Designing a minibinder against TerW

The target is TerW, from Enterobacteriaceae: MQLNTRQERVYTLANILGSGKPVSAQSITATLACSEPTLSRALKELRETYAAEIKYSKAGHSYQMVHSGLLDKKTLKRMSEALDLNSDLKTHDQGHGWYWIRI

The starting design is a minibinder of 91 residues: MEELLRKLKAALKLEKDELKRMVLHLSIAVLQAFSELVKEGNTENVNERNYKIVLKQAEKLRKAGYDDIAEEWEKVIIKMYKDFLKAVAAQ

Here is the predicted structure of the unmutated complex.
Amino acid sequence: MQLNTRQERVYTLANILGSGKPVSAQSITATLACSEPTLSRALKELRETYAAEIKYSKAGHSYQMVHSGLLDKKTLKRMSEALDLNSDLKTHDQGHGWYWIRI
Amino acid sequence: MEELLRKLKAALKLEKDELKRMVLHLSIAVLQAFSELVKEGNTENVNERNYKIVLKQAEKLRKAGYDDIAEEWEKVIIKMYKDFLKAVAAQ
């Protein structure tokens, strides 16, 4: 199942927040290579489709998933596997590129 | 639930519009996630709030033009939650 760019963002965001630890907006936008309005739309998707409760902290300018909703370990694993399959399609080039910087 | 998942996947194979494809993808993912939580008896993540949000996905399916699938979605989700509540109450 191939993912488009919007789906990749939502799935990546779910995995970033899936640990339940606070993560700064700056770290998230850098990882997703997106604007803050685009981050807001991805957060809205997690809240409204996956029933996740995601708290914003002014002090840290950070987001923390405080209730997973539908984003349990199995769902996050399926999302991670879908991201890996999509990445495999991108890495068919024989030039060997690790395109991703891990967080 | 198997039939609904089959219909969603079949619709996704034929759909060309990117936004409608997104609705179908999310519906498949939500259905899988909710059904797994129900099967596990997860009372923390299967509750009235989350159930209502999952049920509302039918509205997005209708807006995407999948009225028959949306109707089946509602029937399936309502039955899953009703059966879940019965199972939890029996403990």
């Amino acid at each position: 199942m191939q993912l488009n760019t919007r789906q990749e963002r939502v799935y990546t965001l779910a995995n970033i927040l899936g640990s339940g630890k606070p993560v700064s907006a700056q770290s998230i936008t850098a990882t997703l290579a997106c604007s803050e309005p685009t981050l807001s739309r991805a957060l809205k998707e997690l809240r409204e489709t996956y029933a996740a409760e995601i708290k914003y902290s002014k002090a840290g300018h950070s987001y923390q998933m405080v209730h997973s909703g539908l984003l349990d370990k199995k769902t996050l694993k399926r999302m991670s596997e879908a991201l890996d399959l999509n990445s495999d399609l991108k890495t068919h080039d024989q030039g060997h590129g690790w395109y991703w910087i891990r967080i | 639930m198997e039939e609904l998942l089959r219909k969603l996947k079949a619709a996704l194979k034929l759909e060309k519009d990117e936004l409608k494809r997104m609705v179908l993808h999310l519906s498949i993912a939500v259905l899988q996630a909710f059904s797994e939580l129900v099967k596990e008896g997860n009372t923390e993540n299967v509750n009235e709030r989350n159930y209502k949000i999952v049920l509302k996905q039918a509205e997005k399916l209708r807006k995407a033009g999948y009225d028959d699938i949306a109707e089946e979605w509602e029937k399936v989700i309502i039955k899953m939650y009703k059966d879940f509540l019965k199972a939890v109450a029996a403990q």

The site on TerW takes in the start of the chain, including M1, R6 and Q7, the stretch from E45 to E53, and a loop and helix running from S68 to M79. The binder meets it mainly with helices 2 and 3 and the loop between them. Every swap is made in the binder, and each mutant is built from the best design so far and compared with it. The structures, and whether a swap strengthens, weakens or maintains binding, are computed rather than measured.

1. What does L19H do in helix 2, where the leucine only grazes target R6? Result: The mutant comes out ahead of the starting design in the prediction, and L19H is carried forward. H19 has no stable contact with TerW, so the contacts do not explain the gain.

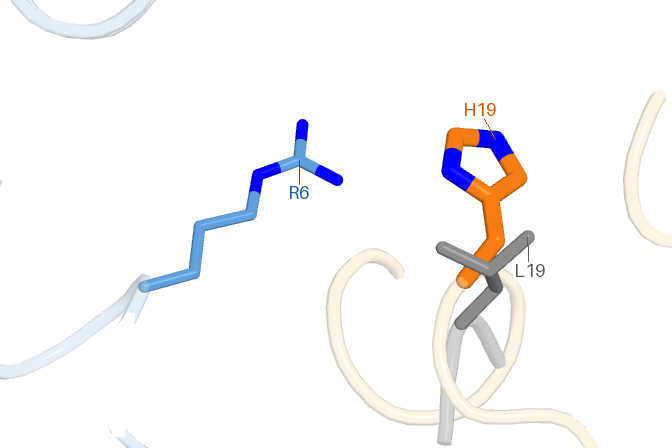
L19H beside target R6, with the old side chain in gray, the new one in orange and the target in blue. Dashes in these pictures mark polar contacts in a single prediction; only those that persist from model to model count as bonds in the text.

2. H19 has no lasting partner on the target, so what happens when H19D puts a negative charge there? Result: The prediction is about level, and H19 stays. D19 forms a salt bridge with target R6. The attraction may only repay the cost of drawing both charged groups away from water.

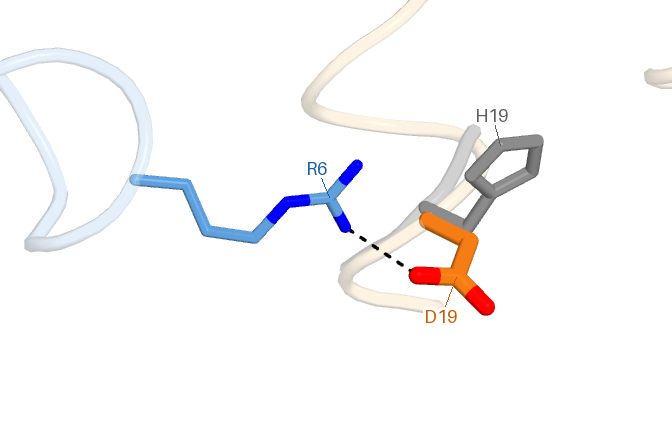
H19D, shown with target R6.

3. How does V54A fare, shortening a helix 3 side chain that rests against target L70? Result: It falls far behind in the prediction, and V54 is retained. The mutant cannot be placed reliably on TerW, so its contacts are unknown. Removing the valine's branches probably takes away hydrophobic support for target L70, or loosens the binder's own helices.

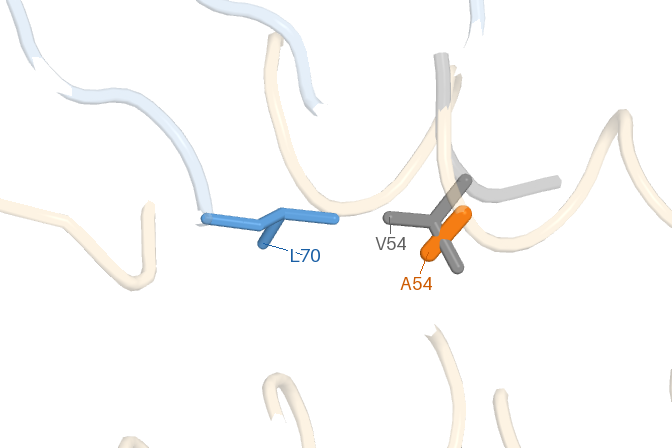
V54A next to target L70.

4. Nearby in helix 3, I53 lies against target A51. What comes of I53M? Result: The prediction puts this mutant far behind, so isoleucine stays. No dependable bound arrangement emerges. Both residues are hydrophobic, which suggests that shape matters here: the branched, fairly rigid isoleucine may fit this surface in a way that the longer, flexible methionine does not.

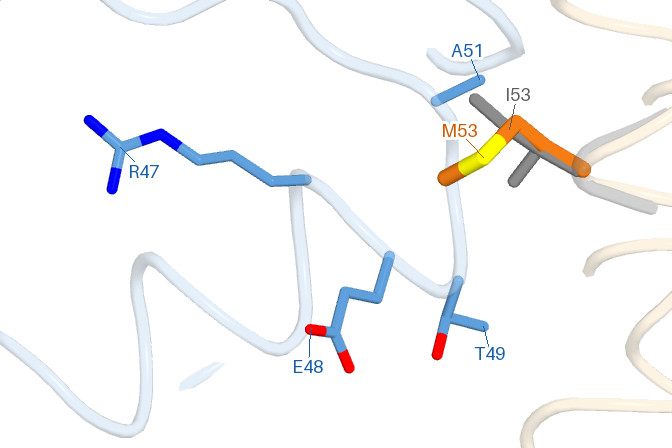
I53M with target R47, E48, T49 and A51.

5. In helix 2, A29 makes only slight contact with target Y11 and Y50. What is the effect of A29M? Result: The mutant comes out far ahead in the prediction, and A29M joins L19H. M29 nestles against target Y11, Y50, R78 and M79. Elsewhere, binder E18 meets target N4, and binder H25 gains contact with target L3 and a hydrogen bond to target Y11, while binder I28 leaves target M1. The likely reason for the gain is that methionine fills a largely nonpolar hollow between target helices that alanine leaves open.

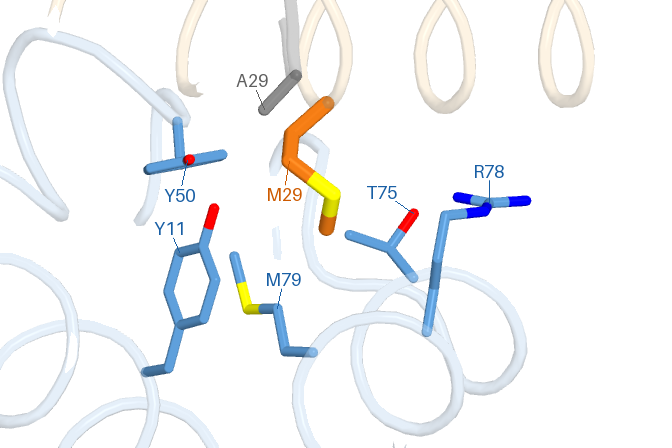
A29M among target Y11, Y50, T75, R78 and M79.

6. What follows from L26Q, which puts a polar amide in helix 2 where leucine leans on target Y50? Result: This swap moves the design far ahead in the prediction, making L19H/L26Q/A29M the best design so far. Q26 forms a hydrogen bond with target E45, and binder M29 now also reaches target T75. Glutamine may suit this spot because it offers the nearby carboxylate a partner, and a closer fit around binder M29 could contribute.

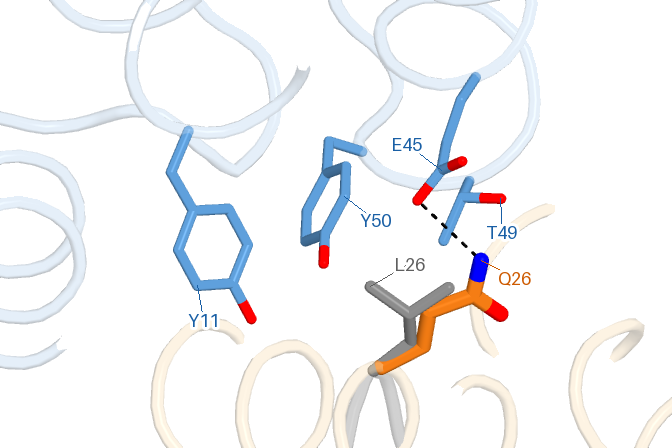
L26Q with target Y11, E45, T49 and Y50.

7. The ring of F34 in helix 2 sits against target L70. How does F34N compare? Result: The two designs are roughly even in the prediction, and F34 remains. N34 only brushes target L70, and binder N45 loses its packing against target G69. The ring seems dispensable, perhaps because binder V30, L37 and V54 also surround that target leucine.

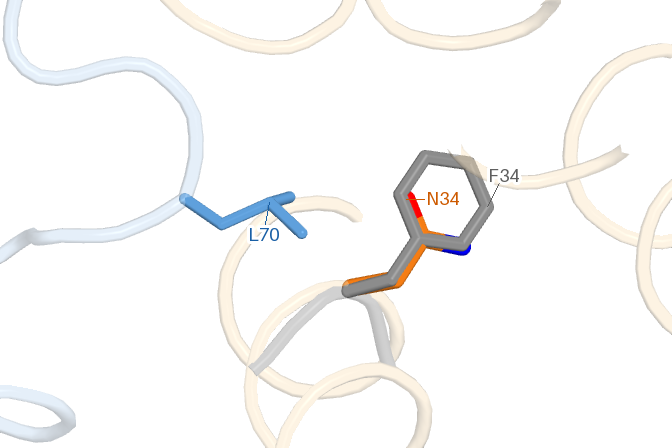
F34N beside target L70.

8. What happens with H25S, at a helix 2 position where histidine lies against target M1 and L3? Result: Predicted binding is about the same, so H25 is kept. S25 makes a hydrogen bond to target Q7, while binder N45 no longer rests on target G69. The new polar contact may make up for the packing that the histidine provides.

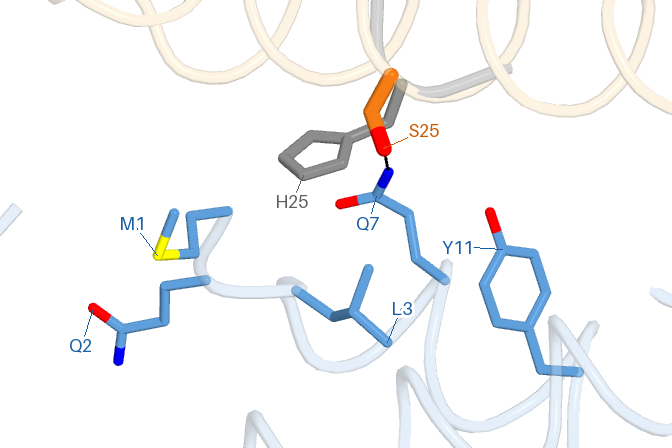
H25S with target M1, Q2, L3, Q7 and Y11.

9. R49 in helix 3 lies along target E53, forms a salt bridge with it and donates a hydrogen bond to the backbone of target A51. What does R49K do? Result: It comes out neither ahead nor behind in the prediction, and R49 stays. K49 keeps only the salt bridge. This suggests that arginine's additional contacts add little as long as the charge pair remains.

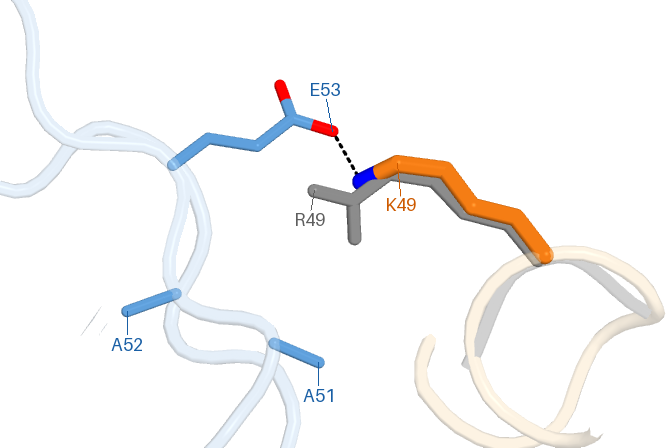
R49K near target A51, A52 and E53.

10. How does the design respond to E36N, which replaces a helix 2 glutamate paired by charge with target R78? Result: The prediction hardly moves, and E36 is retained. N36 forms hydrogen bonds with target D72 and K74, and binder A33 picks up contact with target L70. One set of polar contacts apparently substitutes for another along this charged patch.

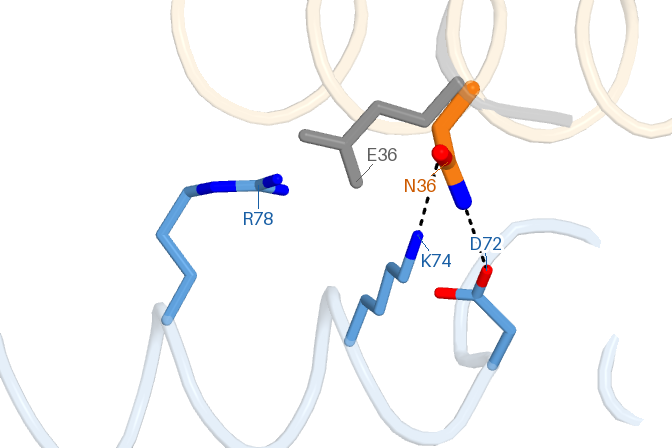
E36N with target D72, K74 and R78.

11. What about F34Y, adding a hydroxyl to the helix 2 ring that touches target L70? Result: The mutant runs level with the best design so far in the prediction and is not adopted. Y34 still touches target L70, although binder L12 and H25 lose contact with target M1. Taken with F34N, this suggests that position 34 is tolerant of both size and polarity.

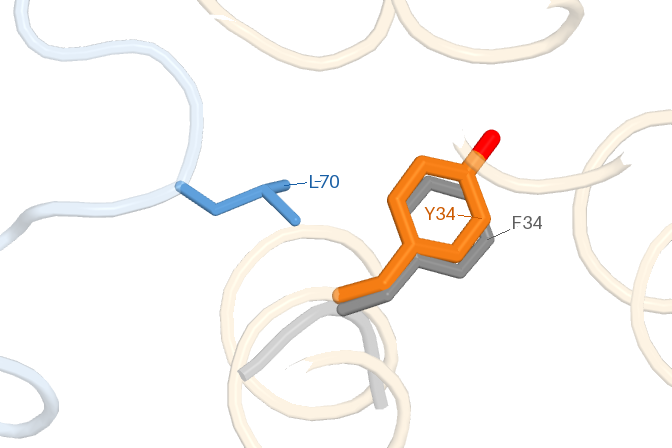
F34Y, shown with target L70.

12. M22 in helix 2 stretches along target R6 and Q7. Where does M22R leave the design? Result: It stands about where it was in the prediction, and M22 stays. R22 lies against the same two residues while bringing its positive charge close to target R6. Its long carbon stem probably stands in for methionine, and water may soften the repulsion.

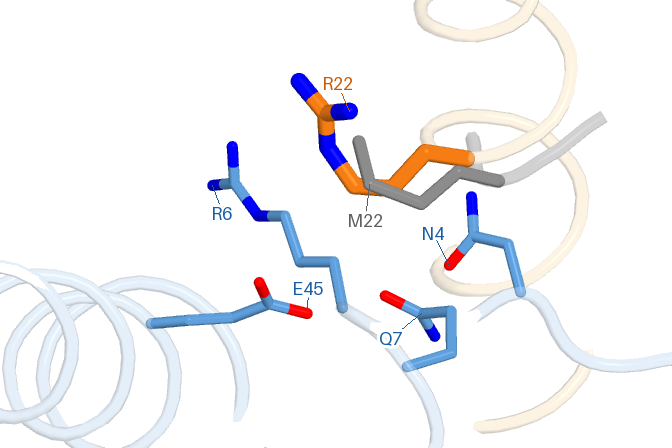
M22R with target N4, R6, Q7 and E45.

13. What is the outcome of Q32E, where the helix 2 glutamine rests on target R78? Result: The prediction is close to a tie, so Q32 remains. E32 preserves the packing and adds a salt bridge with target R78. As with H19D, a new charge pair brings no clear benefit, possibly because water already serves these charges well.

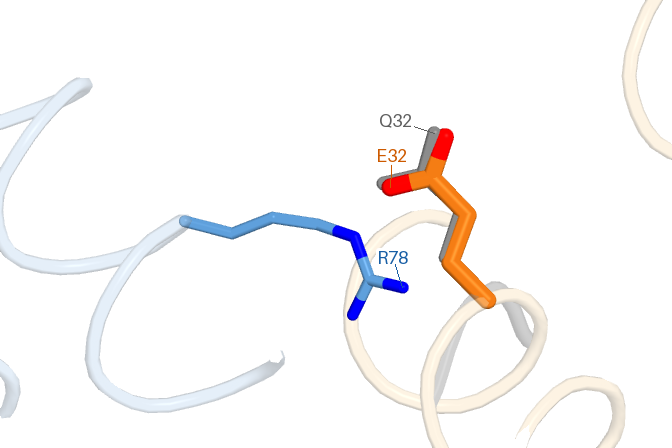
Q32E beside target R78.

14. E36 in helix 2 has its salt bridge with target R78. What happens when E36W puts a large aromatic ring there? Result: The mutant lands far behind in the prediction, and E36 is kept. W36 presses on target T75, R78 and M79. Binder E40 gains a salt bridge with target R78, and binder N45 a hydrogen bond to target D72. However, binder M29 loses target T75 and R78, and binder Q32 also loses that arginine. Since E36N gives up the original salt bridge at no clear cost, the likelier cause is that the bulky ring disrupts the fit around binder M29.

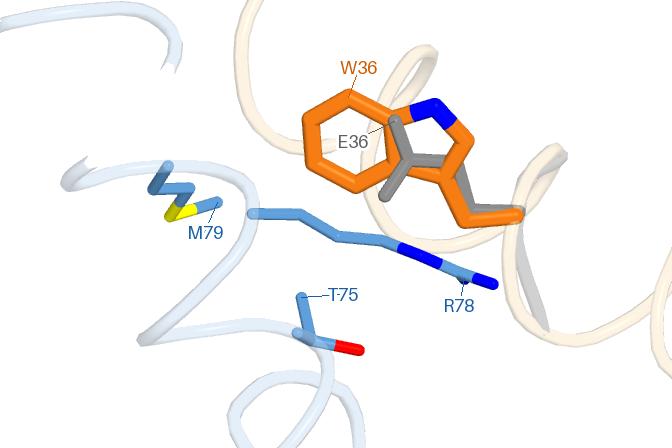
E36W with target T75, R78 and M79, the old binder superimposed on the new pose.

15. How does A33S fare, giving a hydroxyl to the small helix 2 side chain that contacts target T75? Result: Predicted binding holds about steady, and A33 stays. S33 touches target L70 and T75, with hydrogen bonds to the backbone of the former and to the latter. Serine seems small enough to fit, but its new bonds may simply replace those it would make with water.

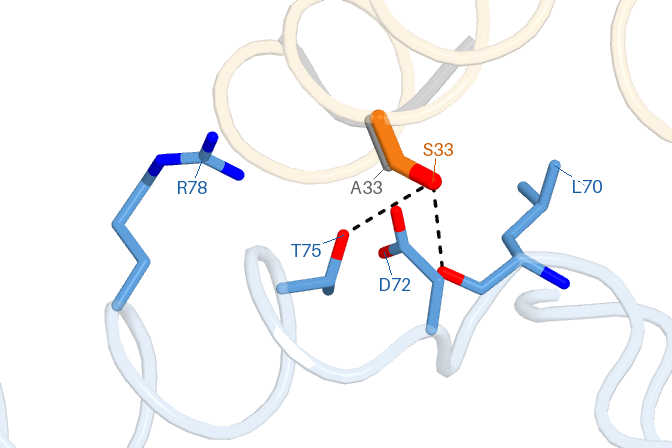
A33S among target L70, D72, T75 and R78.

16. M29 in helix 2 contacts target Y11, Y50, T75, R78 and M79. What does M29K bring? Result: In the prediction it trails far behind, so methionine remains. The modelling finds no trustworthy placement for this mutant, leaving no contacts to read. Lysine is similar in length, but it would presumably bury a positive charge in a mostly nonpolar hollow next to target R78.

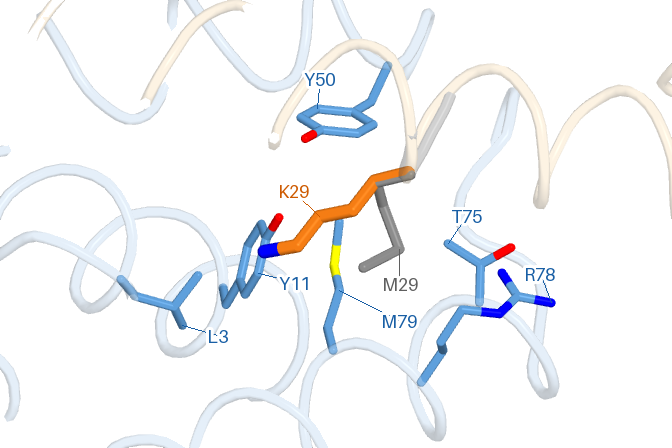
M29K superimposed on the earlier design's pose, with target L3, Y11, Y50, T75, R78 and M79.

17. What changes with N50T, at a helix 3 position that touches target A51? Result: The mutant finishes about even in the prediction, and N50 is retained. T50 touches the same alanine, while binder N45 loses its packing on target G69. Either small polar side chain appears able to supply this contact.

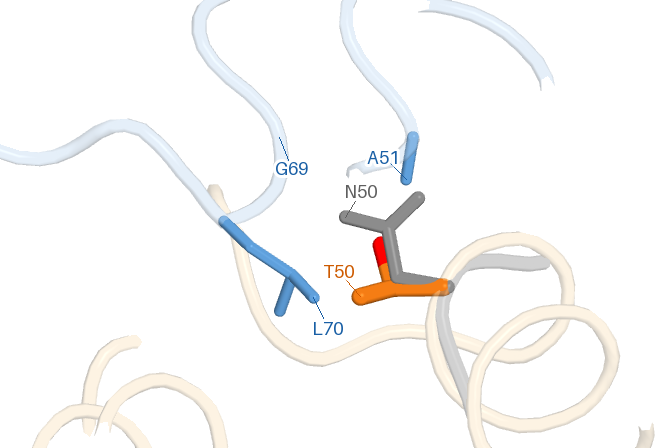
N50T with target A51, G69 and L70.

18. E40 in helix 2 forms a salt bridge with target K74 and sits near the like charge of target D72. How does the shorter acid of E40D compare? Result: Little separates the two in the prediction, so E40 stays. D40 has the same attractive and repulsive neighbours, which probably leaves the balance of charges much as it was.

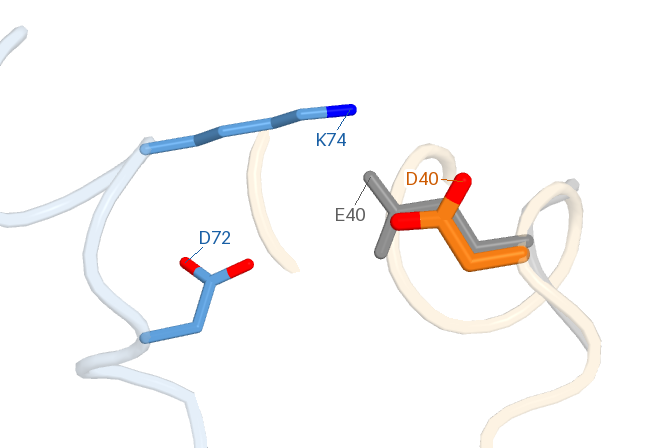
E40D near target D72 and K74.

19. What does Q26F do in helix 2, where glutamine has a hydrogen bond to target E45? Result: The prediction is about level, and Q26 is kept. F26 lies against target Q7, V10, Y11, E45 and Y50. Binder V30 gains contact with target T49, and binder K60 a salt bridge with target E45, while packing is lost between binder H25 and target L3 and between binder N45 and target G69. Broad contact from the ring may compensate for the missing hydrogen bond, so this position does not seem to require a polar residue.

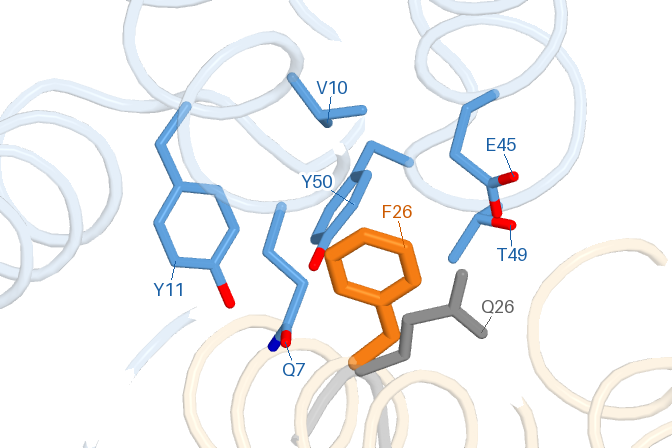
Q26F among target Q7, V10, Y11, E45, T49 and Y50.

The best design overall is L19H/L26Q/A29M, which comes out far ahead of the start in the prediction: MEELLRKLKAALKLEKDEHKRMVLHQSIMVLQAFSELVKEGNTENVNERNYKIVLKQAEKLRKAGYDDIAEEWEKVIIKMYKDFLKAVAAQ

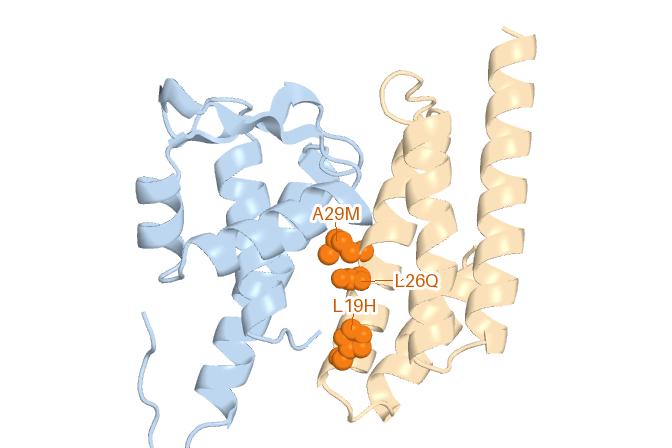
The whole final complex, with TerW in pale blue, the binder in pale orange and the side chains that differ from the start as orange spheres.

What does TerW want from a binder? The predictions favor a well-fitted hydrophobic centre. Binder position 29 does best with a long, uncharged side chain, methionine, reaching among target Y11, Y50, T75, R78 and M79. In helix 3 they favor branched hydrophobic residues, with binder I53 against target T49 and A51 and binder V54 against target L70. At binder position 26, glutamine bonded to target E45 is much preferred to leucine, and a broadly packed phenylalanine does about as well. Histidine is favored over leucine at position 19, with aspartate comparable, for reasons the contacts do not reveal.

Around that centre, binder positions 22, 25, 32, 33, 34, 40, 49 and 50 each accept the single swaps tried, and position 36 accepts either glutamate or asparagine. Extra salt bridges or hydrogen bonds at these positions bring no clear gain in predicted binding. The changes to avoid, as far as the predictions go, are alanine or lysine at 29, methionine at 53, shrinking 54 to alanine, and a bulky tryptophan at 36.